Interviewer: The target is a NUDIX domain-containing protein from Streptomyces, and the binder is a nanobody, with residues numbered sequentially along each chain shown.

Target sequence: MNTVAVGASAGALVTDEQGRVLLVKPTYKAGWNFPGGRIDVGENPSAACARELREELGLELAVGELMVHAWVLLPDGRAHVYYVFDAGVLAAVRCEAIVLPVDELSEHRFMKPDDIGPDVLPAPACGLWQATLKARTTRRPCYIEEIDLRGER

Starting nanobody: EVQLVESGGGTVQPGGSLRLSCEVSGTIGIFQANGWDRQAPGKQRELVATIKANGKTAYADSVKGRFAISRDKDKNTVYLEMNNLKPEDTAVYYCDVTWYNPEKSRNEISWGQGTQVTVSS

Predicted starting complex, target first:
Amino acid sequence: MNTVAVGASAGALVTDEQGRVLLVKPTYKAGWNFPGGRIDVGENPSAACARELREELGLELAVGELMVHAWVLLPDGRAHVYYVFDAGVLAAVRCEAIVLPVDELSEHRFMKPDDIGPDVLPAPACGLWQATLKARTTRRPCYIEEIDLRGER
Amino acid sequence: EVQLVESGGGTVQPGGSLRLSCEVSGTIGIFQANGWDRQAPGKQRELVATIKANGKTAYADSVKGRFAISRDKDKNTVYLEMNNLKPEDTAVYYCDVTWYNPEKSRNEISWGQGTQVTVSS
């Protein structure tokens, strides 16, 4: 009997003082995403989140509370665990300080929450975003037992 | 491998001026930005000024119009001109450099050890 092997990633909710959400655009695929990435060997999820913010944004940010923990079945059937952490509100000078790794991310944008739909955040990121909104409202982390992408794309 | 050395801190009276310097040495990839943060006792660290490779600058509201960041790329040195200093500017000031590492395809940040600025009445 086989034991499940899972990948894991940690992303961040970063907002500006107007409540807009920071999204990044990868060079290698369509759509936007939370800043973040895969968790390396020897890291816990919050440490990975902080490292990704340094690498992707050039920012040293404190990573706060967990907002979302999700189990995702990828189109190929493999399981992947996603974490979303609250990384706080950026002062305007910090927003202006963002620098992107040119061959990994092409763009960043602060978007109003109401403008963030599936055309902006493809699956599974759109589901993670909905759970993030719920976690903000309830002030409790949101556990998503399954996002099933099998058979998509 | 990247080292930053701040200098120019000290004690001044309110209304005074100081010029901080930060020399960046060692092997860096592609320069992206320099910045100055500060941390007062019991306060969170805050970014006060930044300058990007394209020359664009930005400032925290608390220092805008009083502080000026500049860079001498020939000396790989970043400066912070601090004018009309106030007691609330008392803090340890840290310089940083953000640079792109093309071998690892990522940005990296290096920090100095800080220099004390004290504005005393």
């Amino acid at each position: 009997m086989n034991t499940v092997a899972v990948g894991a990633s940690a992303g961040a909710l970063v907002t500006d003082e107007q409540g807009r959400v920071l999204l990044v655009k990868p060079t290698y695929k369509a759509g936007w995403n939370f800043p973040g990435g895969r968790i390396d060997v020897g890291e816990n999820p919050s440490a990975a989140c902080a490292r990704e913010l340094r690498e992707e944004l050039g920012l040293e940010l404190a990573v706060g509370e967990l907002m979302v923990h999700a189990w995702v079945l990828l189109p190929d059937g493999r399981a992947h665990v996603y974490y979303v952490f609250d990384a706080g509100v950026l002062a305007a000078v910090r927003c202006e300080a963002i620098v992107l790794p040119v061959d990994e991310l092409s763009e960043h944008r602060f978007m109003k929450p109401d403008d963030i739909g599936p055309d902006v955040l493809p699956a599974p990121a759109c589901g993670l975003w909905q759970a993030t909104l719920k976690a903000r409202t309830t002030r409790r982390p949101c556990y998503i037992e399954e996002i099933d992408l099998r058979g998509e794309r | 491998e990247v080292q930053l050395v701040e200098s120019g801190g000290g004690t001044v009276q309110p209304g005074g001026s100081l010029r901080l310097s930060c020399e960046v040495s060692g092997t860096i990839g592609i320069f992206q930005a320099n910045g100055w943060d500060r941390q007062a006792p019991g306060k969170q660290r805050e970014l006060v000024a930044t300058i990007k490779a394209n020359g664009k600058t930005a400032y925290a509201d608390s220092v805008k119009g009083r502080f000026a960041i500049s860079r001498d790329k020939d000396k790989n040195t970043v400066y912070l001109e601090m004018n009309n200093l106030k007691p609330e500017d008392t803090a340890v000031y840290y310089c940083d450099v953000t640079w792109y590492n093309p071998e690892k395809s990522r940005n990296e940040i290096s920090w100095g050890q800080g220099t004390q600025v004290t504005v005393s009445s």

Every structure here is computed, and every effect we report rests on an interface score from a structure prediction model, not on a measurement. Trial 1 combines A33->R in CDR1 with S105->K in CDR3. What do the old residues touch?

Designer: A33 has no steady contact with the target, while S105 rests against E104, in a target loop. The pair is predicted to improve binding, so both replacements go into the parent. R33's side chain now hydrogen-bonds to the backbone of the target's G58 and A97 and lies against A97. K105 stays against E104, where its positive charge probably suits the acid. The trial doesn't show how much each replacement contributes.

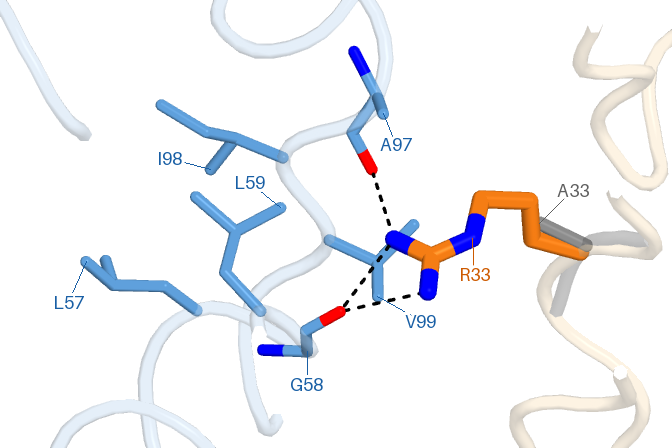
A33->R in trial 1, near the target's G58 and A97, with the old side chain in gray, the new one in orange and the target's residues in blue. The close-ups each come from a single predicted structure, whose polar contacts are dashed; the description keeps to bonds found in a majority of the models.

Interviewer: Trial 2 pairs Y59->Q in CDR2 with I109->F in CDR3. What is at stake?

Designer: Y59 only grazes V93, on a target helix. I109 does more, nestling against R54, G58 and L59. The double replacement is inferior by the score, and the parent stays. Q59 still just grazes V93, but F109 keeps only a light touch on G58. Lost hydrophobic contact around position 109 is the likelier reason.

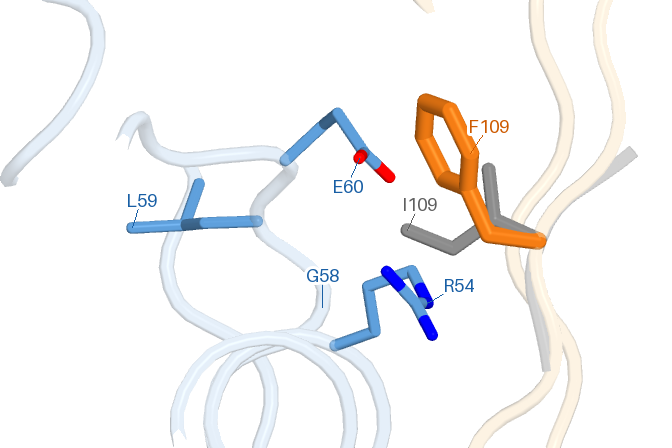
I109->F in trial 2, beside the target's R54, G58 and L59.

Interviewer: Trial 3 tries Y59->W together with T98->I, at the start of CDR3. What does T98 touch?

Designer: T98 sits against the target's V99, and Y59 grazes V93 as before. This trial is predicted to impair binding, so neither replacement is kept. I98 does reach both G58 and V99, R33 gains contact with V99, and the backbone of the binder's R45 hydrogen-bonds to R94. However, K56 loses a salt bridge with E96, N107 loses a side-chain hydrogen bond to the backbone of E55, and I109 leaves G58. Perhaps the lost polar contacts outweigh the added hydrophobic ones.

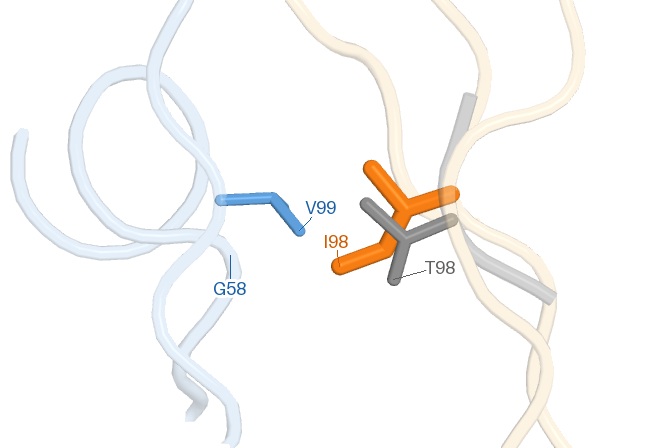
T98->I in trial 3, facing the target's G58 and V99.

Interviewer: In trial 4, R33->A returns CDR1 to its starting residue, and R106->E reverses a charge in CDR3. What do the two arginines do in the parent?

Designer: R33 makes the contacts with G58 and A97 described earlier, and R106 forms a salt bridge with E55, on a target helix. Together the replacements are predicted to be damaging, and the parent is unchanged. A33 again touches nothing steadily, and E106 places a negative charge close to E55, which should repel it. Q32 gains a hydrogen bond to the backbone of the target's L100, evidently not enough to compensate.

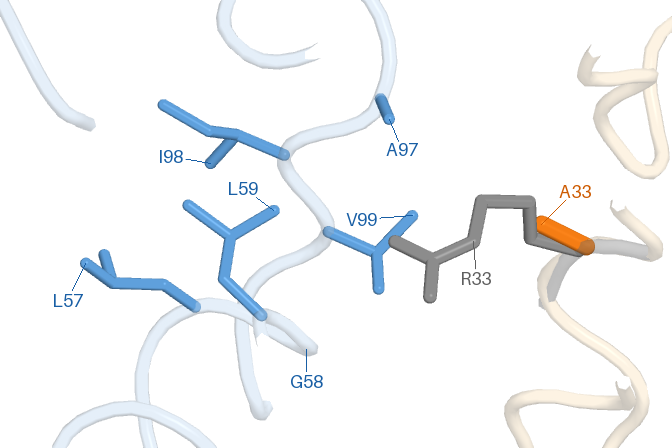
R33->A in trial 4, near the target's G58 and A97.

Interviewer: Trial 5 changes two CDR3 residues, Y100->L and K105->P. What do they hold?

Designer: Y100 lies against P101, V102 and D103 in a target loop and hydrogen-bonds to D103. K105 rests against E104. The pair is predicted to be tolerated, with binding about level with the parent, which stays in place. The new leucine touches only P101, and P105 still meets E104. Two gains may offset the losses: Q32 hydrogen-bonds to the backbone of the target's L100, and N107 reaches G58.

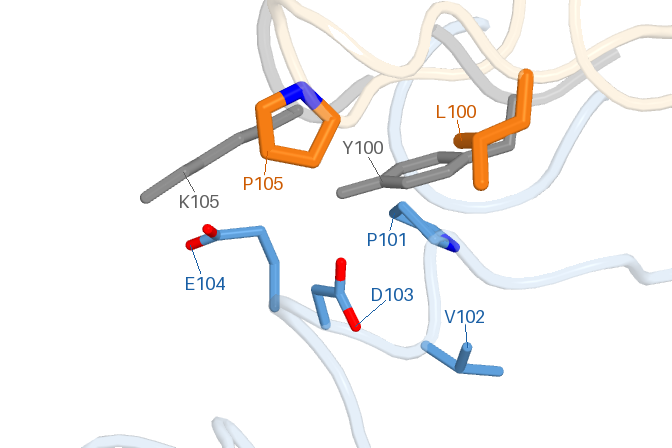
Y100->L and K105->P in trial 5, beside the target's P101, D103 and E104.

Interviewer: Trial 6 puts T50->V in CDR2 alongside N107->F in CDR3. What would N107 give up?

Designer: Quite a lot. N107 shares a backbone-to-backbone hydrogen bond with E55, its side chain hydrogen-bonds to the backbone of E55 and V99, and it sits against E55 and P101. T50 rests against A97. By the score, the combination is inferior, and the parent stands. V50 keeps A97, while F107 meets G58, V99, L100 and P101 but has none of the hydrogen bonds. Q32 and K52 also lose contact with V99, and K52 with A97. The hydrophobic gain probably doesn't cover those losses.

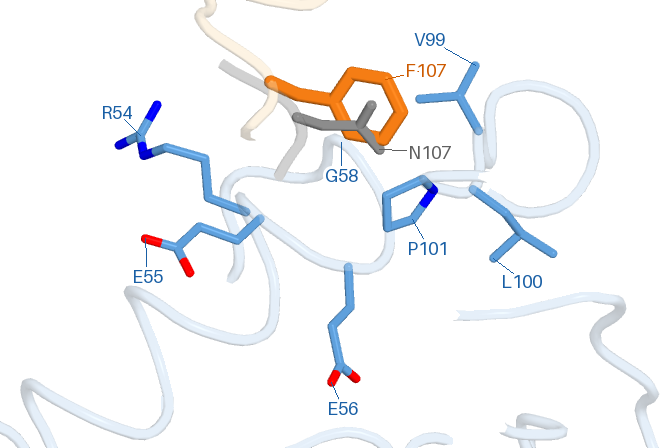
N107->F in trial 6, among the target's E55, G58, V99 and P101.

Interviewer: Trial 7 has K52->Y in CDR2 and K105->R in CDR3. What is K52's role?

Designer: Its side chain hydrogen-bonds to the backbone of E96 and I98 and lies along A97 and V99. K105 is against E104. This pair is predicted to be severely damaging, so the parent remains. The model no longer places the nanobody reliably, which leaves no new contacts to read. Since K105->R preserves the charge, losing K52's amine looks the likelier cause, but this trial can't separate the two.

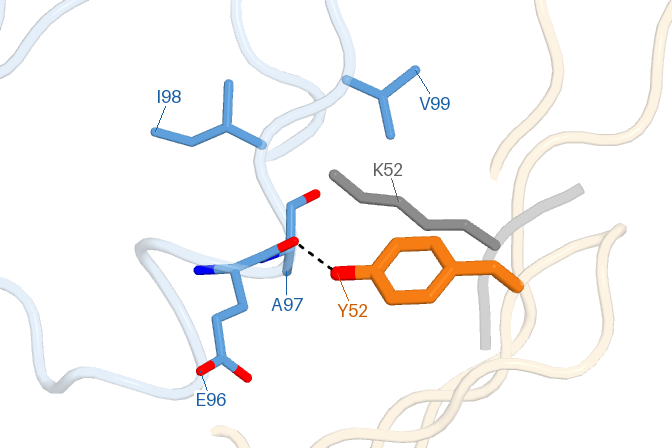
K52->Y in trial 7, near the target's E96, A97, I98 and V99.

Interviewer: Trial 8 joins Y59->F with N107->E. What do those positions contribute in the parent?

Designer: Y59 only brushes V93, whereas N107 has its hydrogen bonds to E55 and V99. Binding is predicted to be impaired heavily, and the parent is kept. Again the complex has no dependable arrangement to inspect. A likely factor is charge: E107 would bring a negative group towards E55.

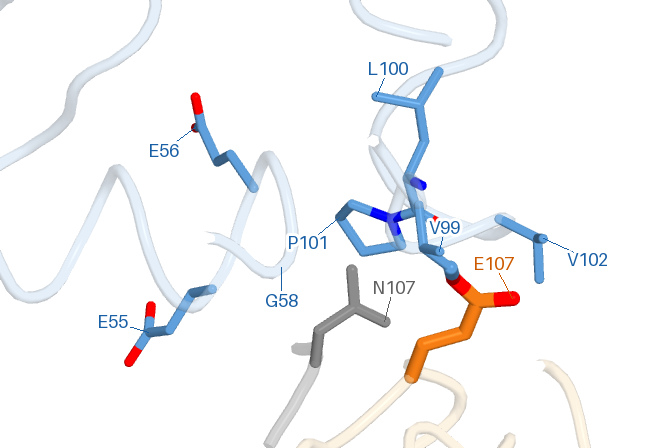
N107->E in trial 8, beside the target's E55, V99 and P101.

Interviewer: Trial 9 swaps one aromatic for another with Y100->W, and adds K105->G. What can change there?

Designer: Y100's hydrogen bond to D103 and K105's contact with E104 are both exposed to change. The outcome is far inferior by the score, and the parent holds. W100 still covers P101, V102 and D103 but lacks the hydrogen bond, and G105 only skims E104. N107, though not replaced, loses all its contacts with E55. Losing tyrosine's hydroxyl and lysine's charge may both matter.

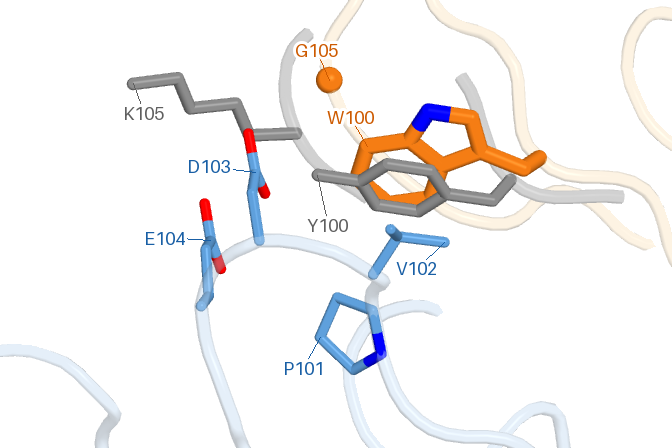
Y100->W and K105->G in trial 9, near the target's P101, D103 and E104.

Interviewer: Trial 10 shortens two basic residues: R33->N in CDR1 and K56->G in CDR2. What does K56 do?

Designer: It makes a salt bridge with E96, on a target helix, while R33 hydrogen-bonds to the backbone of G58 and A97. The pair is predicted to be damaging, and the parent doesn't change. N33 reaches only the backbone of A97, G56 has no steady contact, and K52 leaves V99. Removing two positive charges beside an acidic surface is a plausible reason.

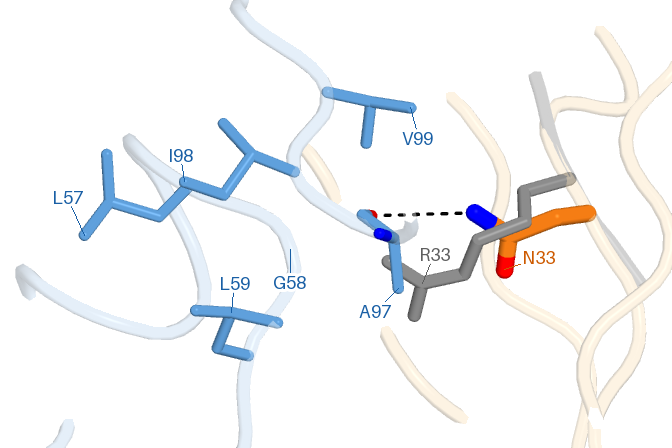
R33->N in trial 10, near the target's G58 and A97.

Interviewer: Trial 11 returns to Y100->W, this time with N107->G. What is being risked?

Designer: Y100's hydrogen bond to D103, and N107's set of contacts with E55, V99 and P101. Predicted binding is much weaker, and the parent stays. W100 again covers P101, V102 and D103 without the hydrogen bond. G107 merely brushes E55, as expected without a side chain. T50 also loses A97, and K105 loses E104.

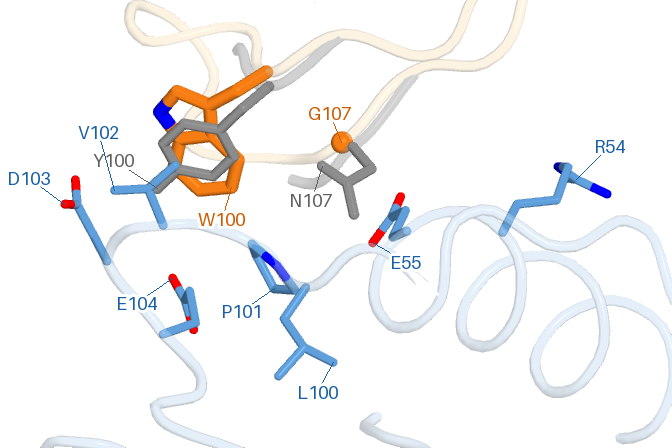
N107->G and Y100->W in trial 11, beside the target's E55, P101 and D103.

Interviewer: Trial 12 stays in CDR2, with A58->N and Y59->V. What do they touch?

Designer: A58 sits against E96, and Y59 grazes V93. The two replacements are predicted to impair binding, so the parent is retained. Yet N58 still meets E96 and V59 still grazes V93. The only listed loss is T50's contact with A97, so the contacts don't really explain the result.

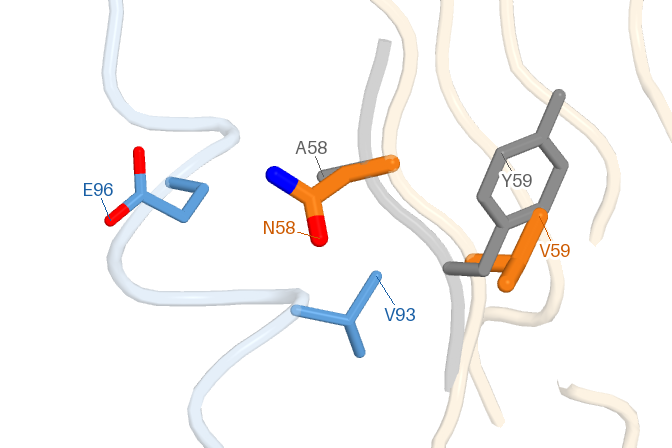
A58->N and Y59->V in trial 12, facing the target's V93 and E96.

Interviewer: Trial 13 places P102->K and N107->L in CDR3. What is there beforehand?

Designer: P102 has no steady contact with the target. N107 has the backbone and side-chain hydrogen bonds already described. The pair is predicted to be advantageous, and both replacements join the parent. K102 forms a salt bridge with D103. L107 gives up the side-chain hydrogen bonds but keeps the backbone one with E55, and spreads over E55, L57, V99, L100 and P101. I109 loses L59. Added charge pairing and hydrophobic contact fit the gain, though their shares are unknown.

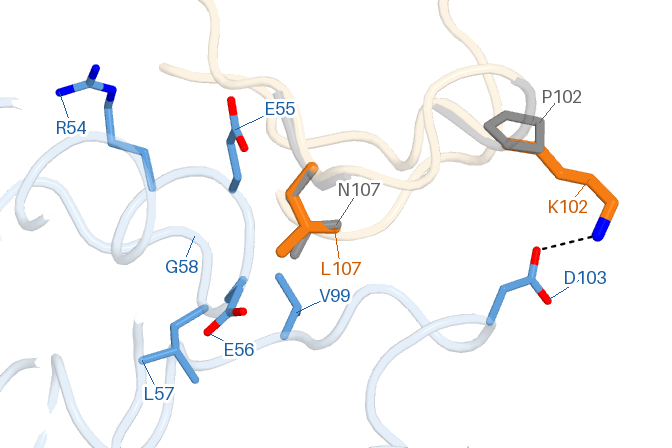
N107->L and P102->K in trial 13, among the target's E55, L57, V99 and D103.

Interviewer: On that new parent, trial 14 tests T98->N with Y100->A. What do the old residues touch now?

Designer: T98 only skims V99. Y100 lies against P101 and D103 and hydrogen-bonds to D103. The change is inferior by the score, and the parent stands. N98 lightly touches G58 and V99, but A100 has no steady contact. Losing both the ring and the hydroxyl at position 100 probably hurts.

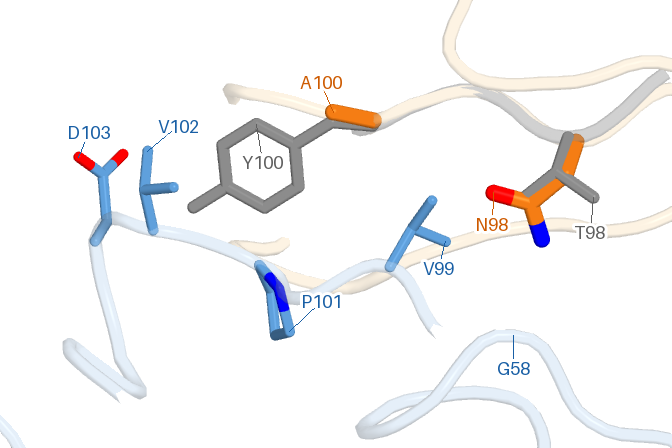
Y100->A and T98->N in trial 14, near the target's V99, P101 and D103.

Interviewer: Trial 15 uses A58->I in CDR2 and Y100->H in CDR3. What would need replacing?

Designer: A58's contact with E96, and Y100's contacts with P101 and D103. The pair is predicted to be tolerated, essentially matching the parent, which is kept. I58 meets V93, E96 and A97. H100, also aromatic and polar, preserves the contacts and the hydrogen bond to D103. Elsewhere, R33 trades A97 for G58, T50 loses A97, K105 gains D103, and K102 loses its salt bridge with D103. These shifts may roughly cancel.

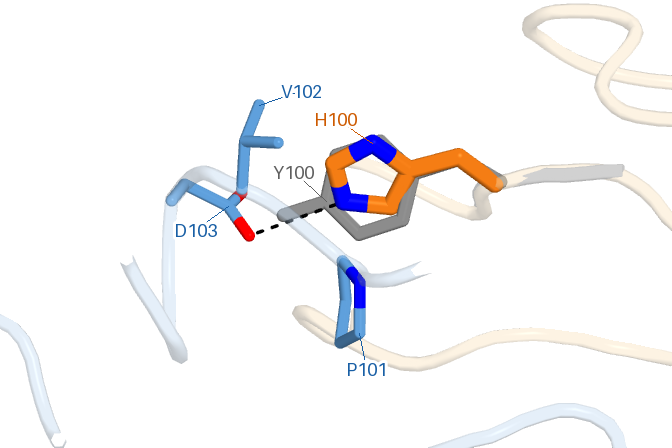
Y100->H in trial 15, beside the target's P101 and D103.

Interviewer: Trial 16 brings back K52->Y, now with L107->R. What do K52 and L107 supply?

Designer: K52 hydrogen-bonds to the backbone of E96 and I98. L107 has its backbone hydrogen bond with E55 and broad hydrophobic contact. The combination is predicted to be severely damaging, so the parent remains. No trustworthy placement emerges, hence no new contacts. Losing K52's amine and putting a charge where leucine meets hydrophobic residues are both plausible causes.

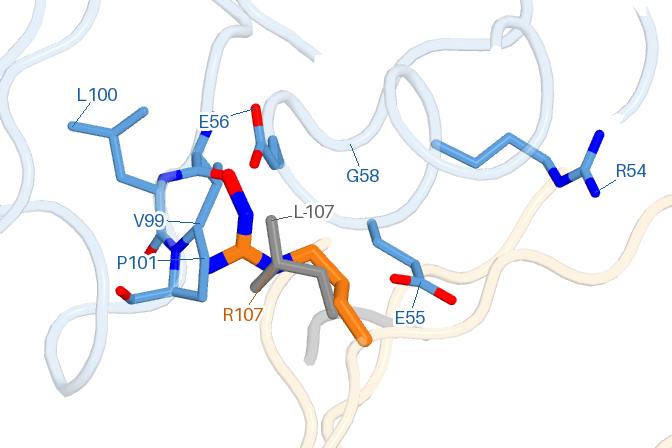
L107->R in trial 16, among the target's E55, V99, L100 and P101.

Interviewer: Trial 17 exchanges basic residues, R33->K and K105->R. What does the parent have there?

Designer: R33 hydrogen-bonds to the backbone of G58 and A97, and K105 rests against E104. The swap is predicted to be tolerated, with no clear difference, so the parent stays. K33 keeps both hydrogen bonds and adds V99. R105 forms a salt bridge with E104 and hydrogen bonds to the target's Y28 and the backbone of D103, and I109 regains L59. Both positions keep their positive charge, which probably explains the similar result.

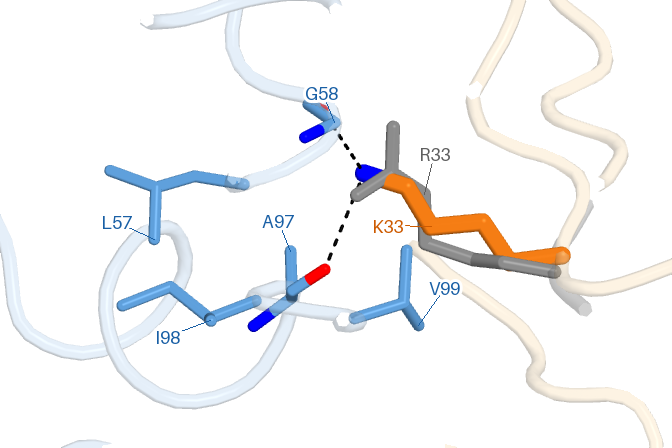
R33->K in trial 17, near the target's G58, A97 and V99.

Interviewer: Which design is best overall, then?

Designer: The parent from trial 13, carrying A33->R, S105->K, P102->K and N107->L. Its predicted binding is far better than the starting design's, and its modelled interface is confident.

Best design: EVQLVESGGGTVQPGGSLRLSCEVSGTIGIFQRNGWDRQAPGKQRELVATIKANGKTAYADSVKGRFAISRDKDKNTVYLEMNNLKPEDTAVYYCDVTWYNKEKKRLEISWGQGTQVTVSS

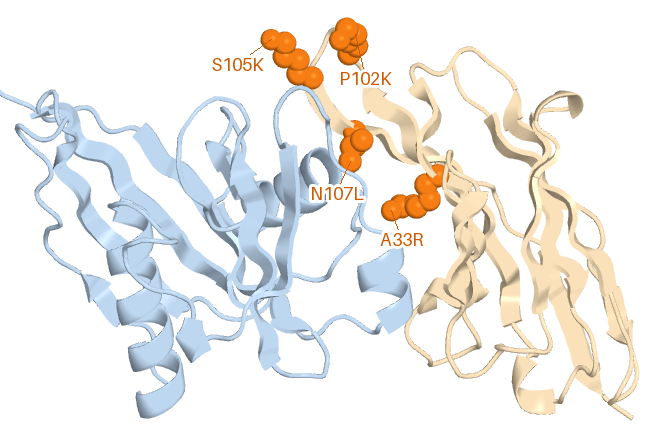
The whole final complex, with the target in pale blue, the binder in pale orange and the side chains that differ from the start as orange spheres.

Interviewer: So what does this target want from a binder?

Designer: Mainly positive charge around its acidic residues, plus a hydrophobic contact in the middle of CDR3. The predictions favor lysine at 52, where tyrosine fails badly in two different pairs. They favor arginine or lysine at 33, since alanine and asparagine both appear in losing pairs. K56 and R106 face E96 and E55, and their replacements also lose, though never alone. K102 can pair with D103, but trial 15 holds level without that salt bridge.

At 107, leucine is the best residue tried. Phenylalanine, glutamate, glycine and arginine all sit in losing pairs, so hydrophobicity alone isn't enough. At 109, isoleucine is favored over phenylalanine.

Position 100 is more forgiving. Tyrosine is a sound choice, and histidine and leucine are tolerated in their pairs, but alanine loses and tryptophan loses heavily twice. At 105, lysine and arginine suit E104. Proline is tolerated too, so charge isn't strictly required, while glycine appears in a heavy loss.

I'd leave Y59 alone: all four substitutes are in losing pairs, although it only grazes V93 and the contacts don't say why. Above all, avoid negative charge near E55. Because every trial changes two residues, these are leanings, not isolated effects, and whether any of these designs really binds is unknown.